# Substitutions in a minibinder against a DUF6843 domain-containing protein

The target is a DUF6843 domain-containing protein from Bacillaceae.

Target sequence: MLQQAELEEKTHDLYLIPKGYTGQVRIIHEIEIAPAPETEGEYDVFRVNDRGYAITSLPQSEGYIEDLYYYVDDKGKREPIPESCISHGGAGGVQGDGYDYSYTYFSVGCEEDITDQGIGPGIEDILYEEGLINQTFD

Starting binder sequence: GIKYWLLNKPPKKPGEKKIKTLRIDIENADDLKQSYVERLQELGDRWVKGDEEAKKELIELAKKIQKEYPDVTITIKPEVN

The predicted pose of the binder on its target:
């Protein structure tokens, strides 16, 4: 008999962040029309764009899991980001008027990369630019 | 109406059994500036990491927002888990 429930508790996240990006990174979850989820082995892969976000159909990940963080250059070369450069933050969401989404976030930046980095676009701006809030709410 | 919920969690440290989290509920937020929502979450992040000044700033911002937007309700709920 297969013990599927135990396997589902070992979800790991792999974040691919554009080289040179500093600031808040946000993952917008449970967007059913998002592109198909990527995986690499036991890892769910989140490709963060140049504006610091990714959109996924996956639900939020549970807490303390051994996640991986990489910078990726425009040739696809990966460089691990030290944990000291990752600052964890939390989660949030919106509901009502046909909206029902959630997000998780963290910040990335080593000492040399912190200066002058602003907050990325607002979550509503992201959803509008991706066509998500105008298609479901009329 | 539109409702926001914000959950601020500190980094989990080895050996720590209980962590303080902060939940902020914002109701009737249809016209609320998103920058205010982001600032509330940022201050909550600092609060859960031990910044007592951020706690004062968060409460003051919540009051300012409710004054500017009389229909908005902000509820701040600290928890220990």
């Amino acid at each position: 008999m297969l013990q599927q429930a135990e396997l589902e508790e070992k979800t790991h996240d792999l974040y691919l962040i554009p080289k040179g990006y500093t600031g808040q990174v946000r993952i917008i979850h449970e967007i059913e029309i998002a592109p198909a989820p990527e995986t690499e082995g036991e890892y769910d892969v989140f490709r963060v764009n140049d504006r610091g976000y990714a959109i996924t159909s996956l639900p939020q990940s549970e807490g303390y899991i051994e996640d991986l963080y990489y910078y990726v250059d425009d040739k696809g070369k990966r460089e691990p980001i030290p944990e000291s450069c990752i600052s964890h933050g939390g989660a949030g969401g919106v509901q009502g008027d046909g909206y029902d989404y959630s997000y998780t976030y963290f910040s990335v930046g080593c000492e040399e990369d912190i200066t002058d980095q602003g907050i990325g676009p607002g979550i509503e701006d992201i959803l509008y630019e991706e066509g998500l809030i105008n298609q479901t709410f009329d | 109406g539109i409702k926001y919920w914000l959950l601020n969690k500190p980094p989990k440290k080895p050996g720590e059994k209980k962590i303080k989290t902060l939940r902020i509920d914002i109701e009737n937020a249809d016209d609320l500036k998103q920058s205010y929502v982001e600032r509330l979450q940022e201050l909550g992040d600092r609060w859960v990491k031990g910044d007592e000044e951020a706690k004062k700033e968060l409460i003051e911002l919540a009051k300012k927002i409710q004054k500017e937007y009389p229909d908005v309700t902000i509820t701040i709920k600290p928890e220990v888990n």

All structures and outcomes described here come from computed models of the complex, not from measurements.

## 1. K3R/E38S

In the starting binder, Lys3 on the first strand forms a backbone hydrogen bond with target Gln95, and Glu38 on the first helix forms a salt bridge with target Arg26. The modelled interface deteriorates sharply. The binder shifts, with Arg3 meeting target Val94 and Glu124, and Ser38 finds no stable partner. Losing the Arg26 salt bridge may contribute, but the two substitutions cannot be separated.

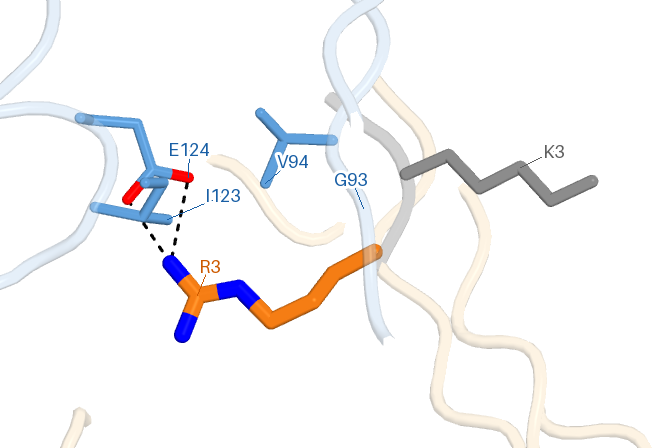
K3R near target Val94 and Glu124 (blue), with the old side chain in gray, the new one in orange and the earlier binder superposed on the new pose. Each close-up shows one of several predicted models, with close polar atoms joined by dashes; the text goes by what most predictions agree on, which may be fewer bonds.

## 2. G1S/E38K

Binder Gly1 grazes target residues Gln95 to Asp97, while Glu38 pairs with target Arg26. The calculation strongly disfavors this mutant. In a shifted pose, the Ser1 backbone hydrogen-bonds to target Asp97 and Lys38 rests against target Ile119. A lysine cannot form a salt bridge with arginine, so the charge reversal is a plausible cause.

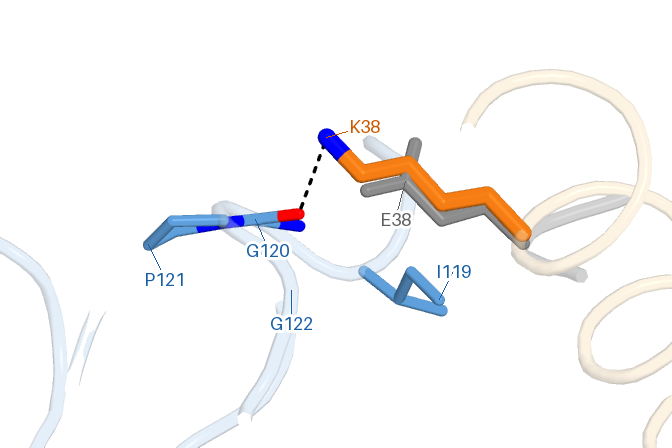
E38K beside target Ile119 to Gly122, with the earlier binder superposed on the new pose.

## 3. Y4N/Q34Y

On the binder strand, Tyr4 lies against target Val94 and hydrogen-bonds to target Glu124; on the helix, Gln34 contacts target Gly122 and Glu124. The mutant underperforms severely in silico. It cannot be placed reliably, so its contacts are unknown. Either the loss of an aromatic ring at position 4 or the added bulk at 34 could be responsible.

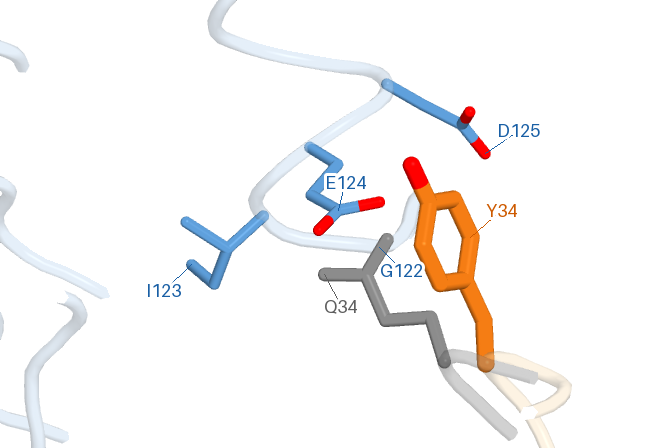
Q34Y near target Gly122 to Asp125, with the mutant superposed on the earlier pose.

## 4. K3E/D30A/D45L

Binder Lys3 pairs with the backbone of target Gln95, loop residue Asp30 sits near the like-charged target Asp97, and helix residue Asp45 hydrogen-bonds to target Tyr105. The modelled interface deteriorates. As the binder shifts, Glu3 meets target Val94, while Ala30 and Leu45 only skim target Glu124 and Tyr105, respectively. The lost hydrogen bonds may outweigh any relief of charge repulsion.

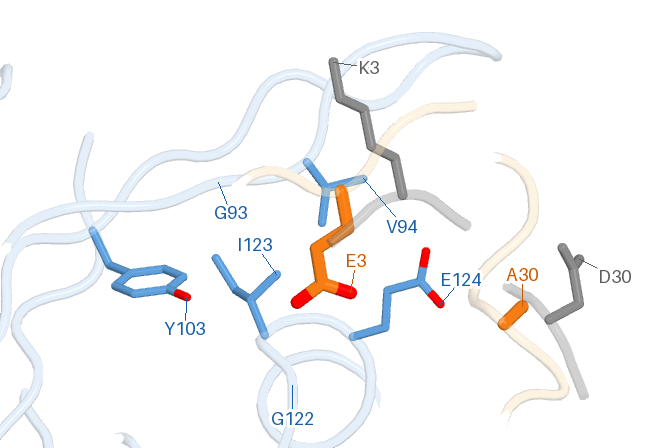
K3E/D30A with target Val94, Tyr103 and Glu124, the earlier binder being superposed on the new pose.

## 5. W5I

Binder Trp5 covers target Ala91, Gly92, Gly93 and Ser102, and its backbone pairs with that of Gly93. This single substitution is heavily disfavored by the calculation, which yields no dependable placement. Glycines leave the face of a strand exposed, and a broad indole probably covers that flat surface far better than a short, branched isoleucine.

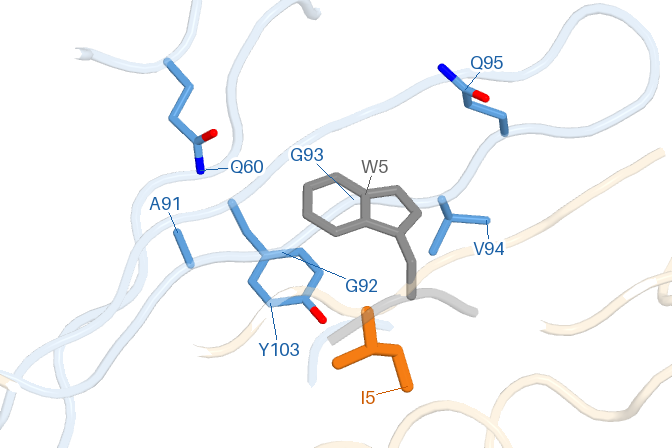
W5I alongside target Gln60, Ala91 to Gln95 and Tyr103.

## 6. I2R/N81Q

Near the binder's N-terminus, Ile2 contacts target Gly96 and Asp97; the C-terminal Asn81 has no persistent partner. The modelled interface improves, and the mutant replaces the starting design as the running best. Arg2 forms a salt bridge with target Asp97 and lies against target Val94, Tyr99 and Phe137, whereas Gln81 remains unengaged. Arginine's long, positively charged side chain suits this acidic and aromatic patch, making it the likelier contributor, although it is not tested alone.

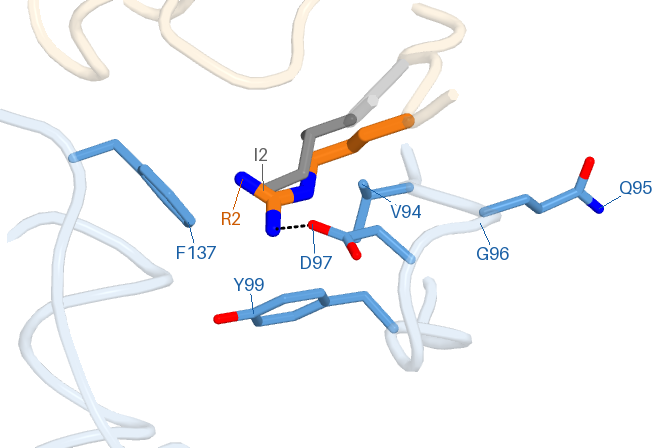
I2R among target Val94, Asp97, Tyr99 and Phe137.

## 7. K9R/P10L

In the loop after the binder strand, Lys9 makes a backbone hydrogen bond with target Gly89, and Pro10 brushes target His88. The calculation shows no clear preference, and neither substitution is kept. Arg9 retains the bond, which needs no particular side chain, and Leu10 makes no lasting contact.

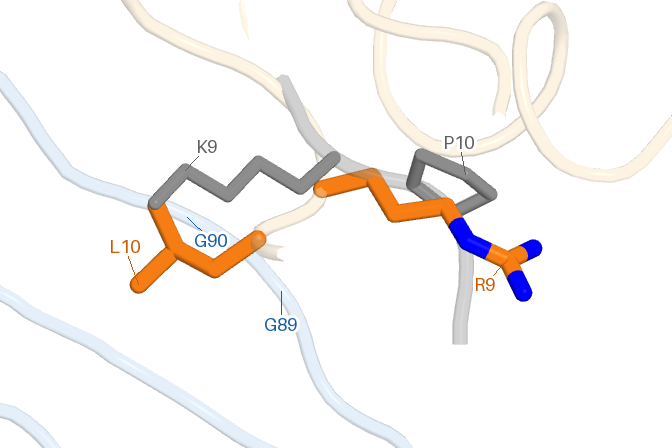
K9R/P10L next to target Gly89 and Gly90.

## 8. Q34I

In the running best, binder Gln34 rests against target Glu124 and hydrogen-bonds to its backbone. The mutant performs comparably in silico and is not carried forward. Ile34 keeps the packing without the hydrogen bond, suggesting that this bond adds little here.

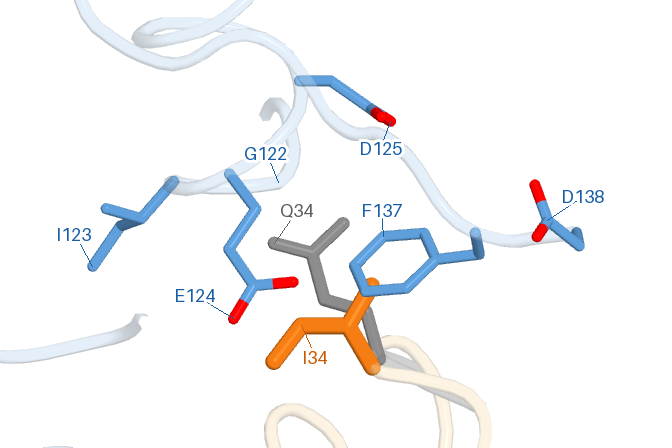
Q34I with target Gly122 to Asp125, Phe137 and Asp138.

## 9. W5L/E38F

Binder Trp5 spans target Ala91 to Gly93, while Glu38, in this running best, only grazes target Gly122 and Ile123. A large deterioration of the modelled interface follows. Leu5 preserves the backbone bond to target Gly93 but loses the packing, and Phe38 meets target Tyr103 and Ile123. Given the W5I result, removal of the indole is a likely cause, though Phe38 may share the blame.

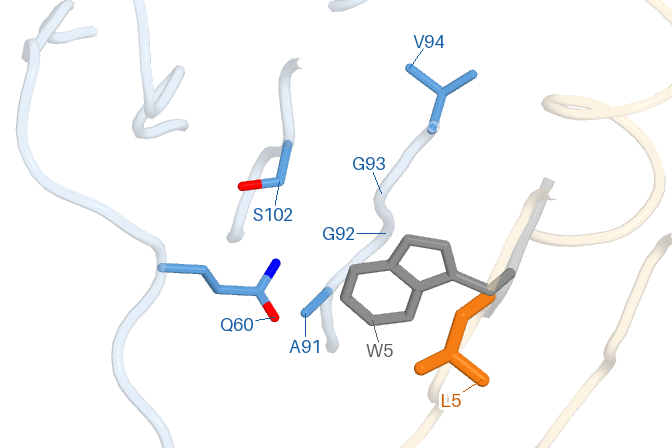
W5L facing target Ala91 to Val94 and Ser102.

## 10. K9S/P11H

Binder Lys9 is backbone-bonded to target Gly89, and Pro11 lightly contacts target Ser87 and His88. The modelled interface is about as good as before, so the running best stands. Ser9 keeps the backbone bond, again implying tolerance at this position, and His11 settles against target His88 without evident benefit.

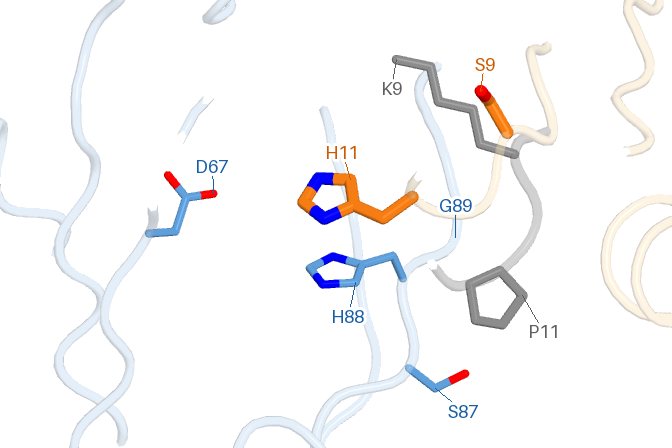
K9S/P11H near target Asp67 and Ser87 to Gly89.

## 11. W5M/K33L

Binder Trp5 lies over target Ala91 to Gly93, and loop residue Lys33 is in marginal contact with target Phe137 and Asp138. In silico, the mutant underperforms by a wide margin. No trustworthy pose emerges. Flexible methionine probably cannot replace a rigid, flat ring, while the effect of Leu33 remains unresolved.

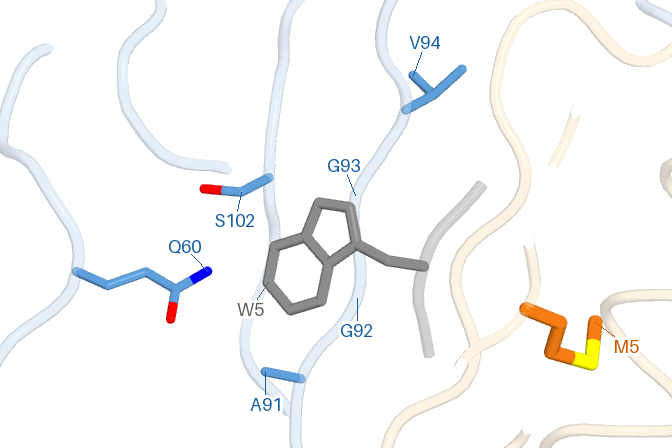
W5M near target Ala91 to Val94, with the mutant superposed on the earlier pose.

## 12. L6V

Leu6, on the binder strand, makes only glancing contact with target Ala91, Gly92 and Tyr103. The substitution is favored by the calculation and joins I2R/N81Q in the running best. Val6 also touches the target only lightly, but other contacts rearrange. Binder Glu38 regains its salt bridge with target Arg26 and Pro11 meets target His88, while binder Gln41 loses hydrogen bonds to target Ala91 and Tyr105. The benefit seems indirect: valine is smaller and well suited to strands, and may let the binder seat differently.

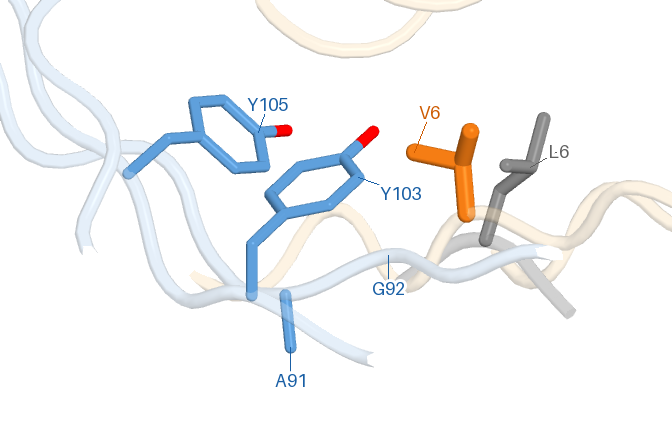
L6V beside target Ala91, Gly92, Tyr103 and Tyr105.

## 13. K9R

Binder Lys9 still pairs through its backbone with target Gly89. Tested alone, the substitution is essentially neutral in the calculation and is not retained. Arg9 makes the same bond, consistent with a main-chain role, although binder Arg2 loses contact with target Phe137.

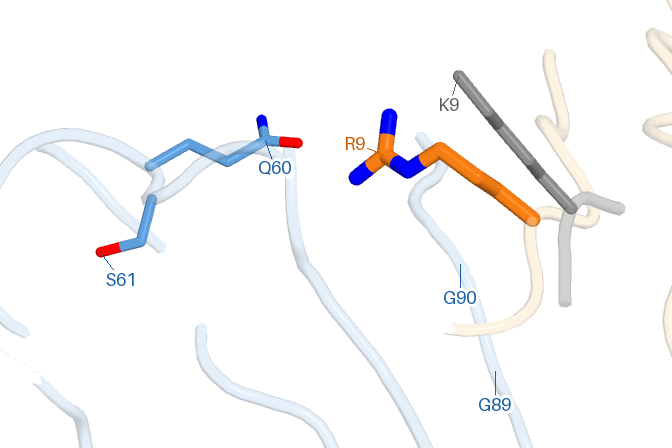
K9R with target Gln60, Ser61, Gly89 and Gly90.

## 14. V6L/E42D

Binder Val6 skims target Ala91, Gly92, Tyr103 and Tyr105, and helix residue Glu42 just reaches target Thr115. The mutant underperforms the running best in silico. Leu6 and Asp42 make only faint contacts. Binder Gln41 recovers its earlier bonds but loses one to target Gln24, and Pro11 leaves target His88. This partial reversal of mutant 12 supports a preference for valine, though Asp42 may also matter.

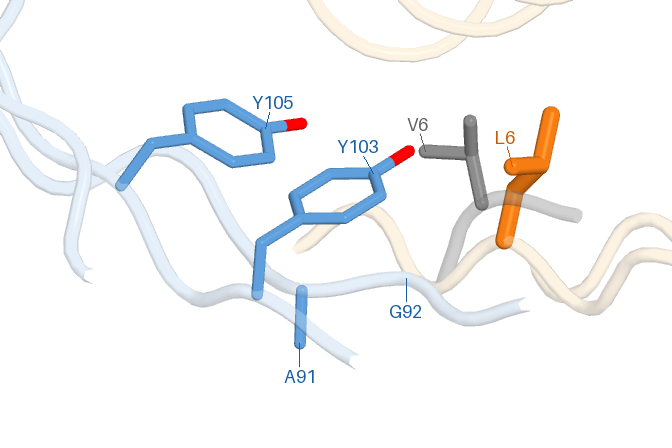
V6L beside target Ala91, Gly92, Tyr103 and Tyr105.

## 15. G1H/W5S/Q34Y

Binder Gly1 sits loosely by target Gln95 to Asp97, Trp5 covers target Ala91 to Gly93, and Gln34 hydrogen-bonds to target Ile123, Glu124 and Asp125. The modelled interface deteriorates greatly. His1 stays peripheral, Ser5 keeps only the backbone bond, and Tyr34 trades the glutamine's hydrogen bonds for one to target Arg26. Uncovering the target's glycines could suffice to explain the result, but no substitution is isolated.

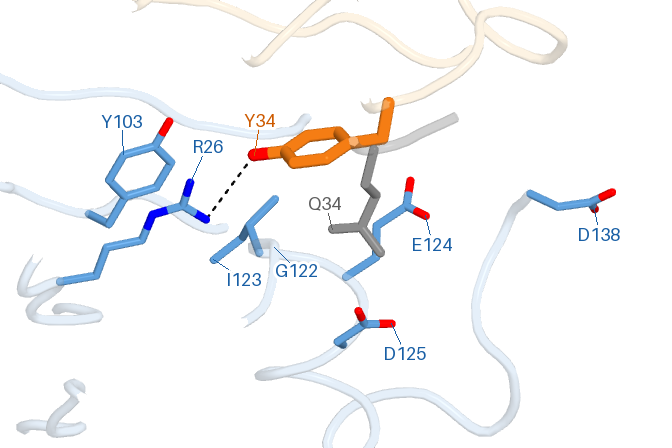
Q34Y among target Arg26, Tyr103 and Gly122 to Asp125.

## 16. R2V/W5N/L7Y

Binder Arg2 engages target Val94, Asp97, Tyr99 and Phe137, Trp5 lies across target Ala91 to Gly93, and Leu7 is backbone-bonded to target Ala91. The combination is strongly disfavored by the calculation. Val2 retains only target Phe137, Asn5 hydrogen-bonds to target Gly93 and Gln95, and Tyr7 keeps the backbone bond. The new polar contacts apparently cannot offset losing both the indole and the Asp97 salt bridge.

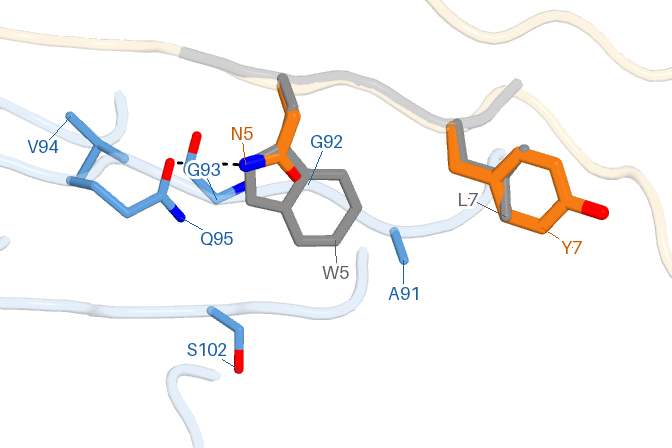
W5N/L7Y along target Ala91 to Gln95 and Ser102.

## 17. Y4W/P11R/K49N

Binder Tyr4 contacts target Val94 and Ile123 and hydrogen-bonds to target Glu124, Pro11 rests on target His88, and helix residue Lys49 hydrogen-bonds to target Ser87. This mutant outperforms the running best in silico, and all three substitutions are carried forward.

Trp4 keeps the tyrosine's neighbors without its hydrogen bond. Arg11 reaches target Tyr64, Ile86 and Phe106 and hydrogen-bonds to target Tyr69, while binder Asn49 and Asp45 now lie against target His88. A larger ring on a mostly nonpolar patch and an arginine extending among aromatic residues could both help, but their shares are unknown.

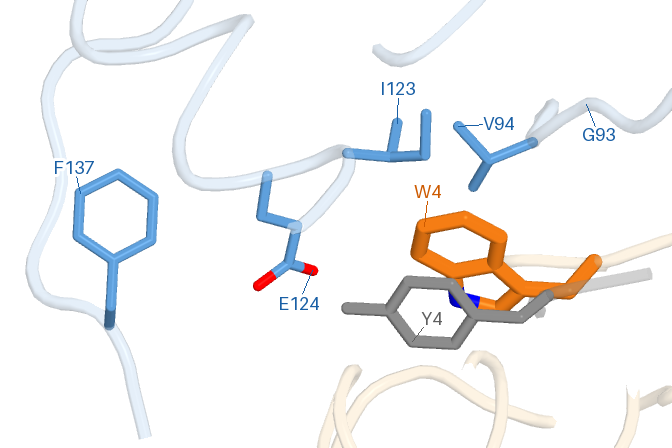
Y4W with target Val94, Ile123, Glu124 and Phe137.

## 18. G1H/K3N

Binder Gly1 brushes target Gln95 to Asp97, and Lys3 pairs with the backbone of target Gln95. The calculation finds little difference, leaving the running best in place. The His1 backbone bonds to target Asp97 and Asn3 preserves the strand pairing, while binder Glu38 loses a hydrogen bond to target Ile123. The positive charge at position 3 appears dispensable.

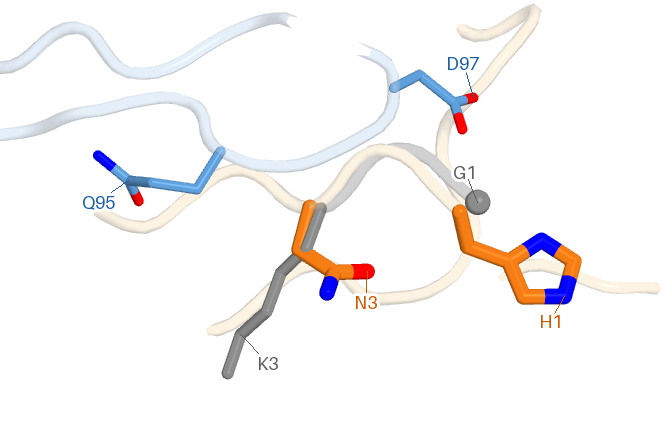
G1H/K3N next to target Gln95 and Asp97.

## 19. K3H/W5L/K9L

Binder Lys3, Trp5 and Lys9 form backbone bonds with target Gln95, Gly93 and Gly89, respectively, and the indole covers target Ala91 to Gly93. The modelled interface deteriorates steeply. In a displaced pose, His3 meets target Val94 and Tyr103, Leu5 scarcely engages, and Leu9 keeps its backbone bond. Binder Arg2 also loses its salt bridge with target Asp97. Removal of Trp5 is again the leading suspect, possibly compounded by His3.

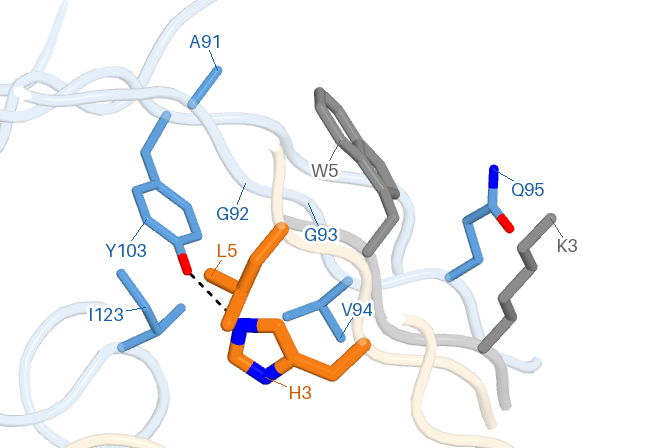
K3H/W5L near target Ala91 to Gln95 and Tyr103, with the earlier binder superposed on the new pose.

## Final design

The best design overall is mutant 17, which carries I2R/Y4W/L6V/P11R/K49N/N81Q. It far outperforms the starting binder in silico, and its interface is predicted with confidence.

Final binder sequence: GRKWWVLNKPRKKPGEKKIKTLRIDIENADDLKQSYVERLQELGDRWVNGDEEAKKELIELAKKIQKEYPDVTITIKPEVQ

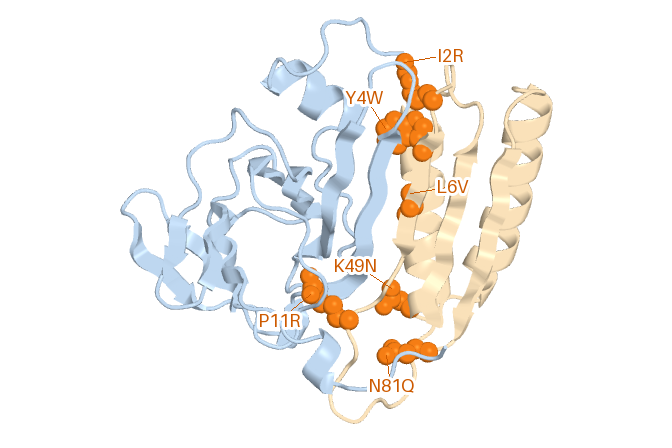
The whole final complex, with the target in pale blue, the binder in pale orange and the side chains that differ from the start as orange spheres.

## What the predictions favor against this target

The predictions favor a binder strand that pairs with the target's glycine-rich strand, from Gly89 to Gln95, through the backbone of binder positions 3, 5, 7 and 9. The clearest side-chain requirement is the broad, flat ring of Trp5. Every mutant carrying Ile, Leu, Met, Ser or Asn there is strongly disfavored, even when the backbone bond survives, although only Ile is tested alone. Beside it, the models favor an aromatic residue at position 4, against target Val94 and Ile123, and valine over leucine at position 6.

Arginines flank the strand in the best design: Arg2 pairs with target Asp97 and Glu124, and Arg11 reaches the aromatic patch of target Tyr64, Tyr69 and Phe106. Both arrive with other substitutions, so their value is inferred. The binder helix supplies polar contacts, with Glu38 opposite target Arg26, Gln41 bonded to target Gln24 and Tyr103, and Asp45 bonded to target Tyr105.

Binder position 9 tolerates Arg or Ser, position 3 Asn and position 34 Ile, all without predicted gain. The calculations argue chiefly against replacing Trp5 and against changes that shift the binder's strand pairing. On weaker evidence, drawn only from combined substitutions, they also discourage removing the acids at positions 38 and 45, losing the ring at position 4, or placing tyrosine at position 34.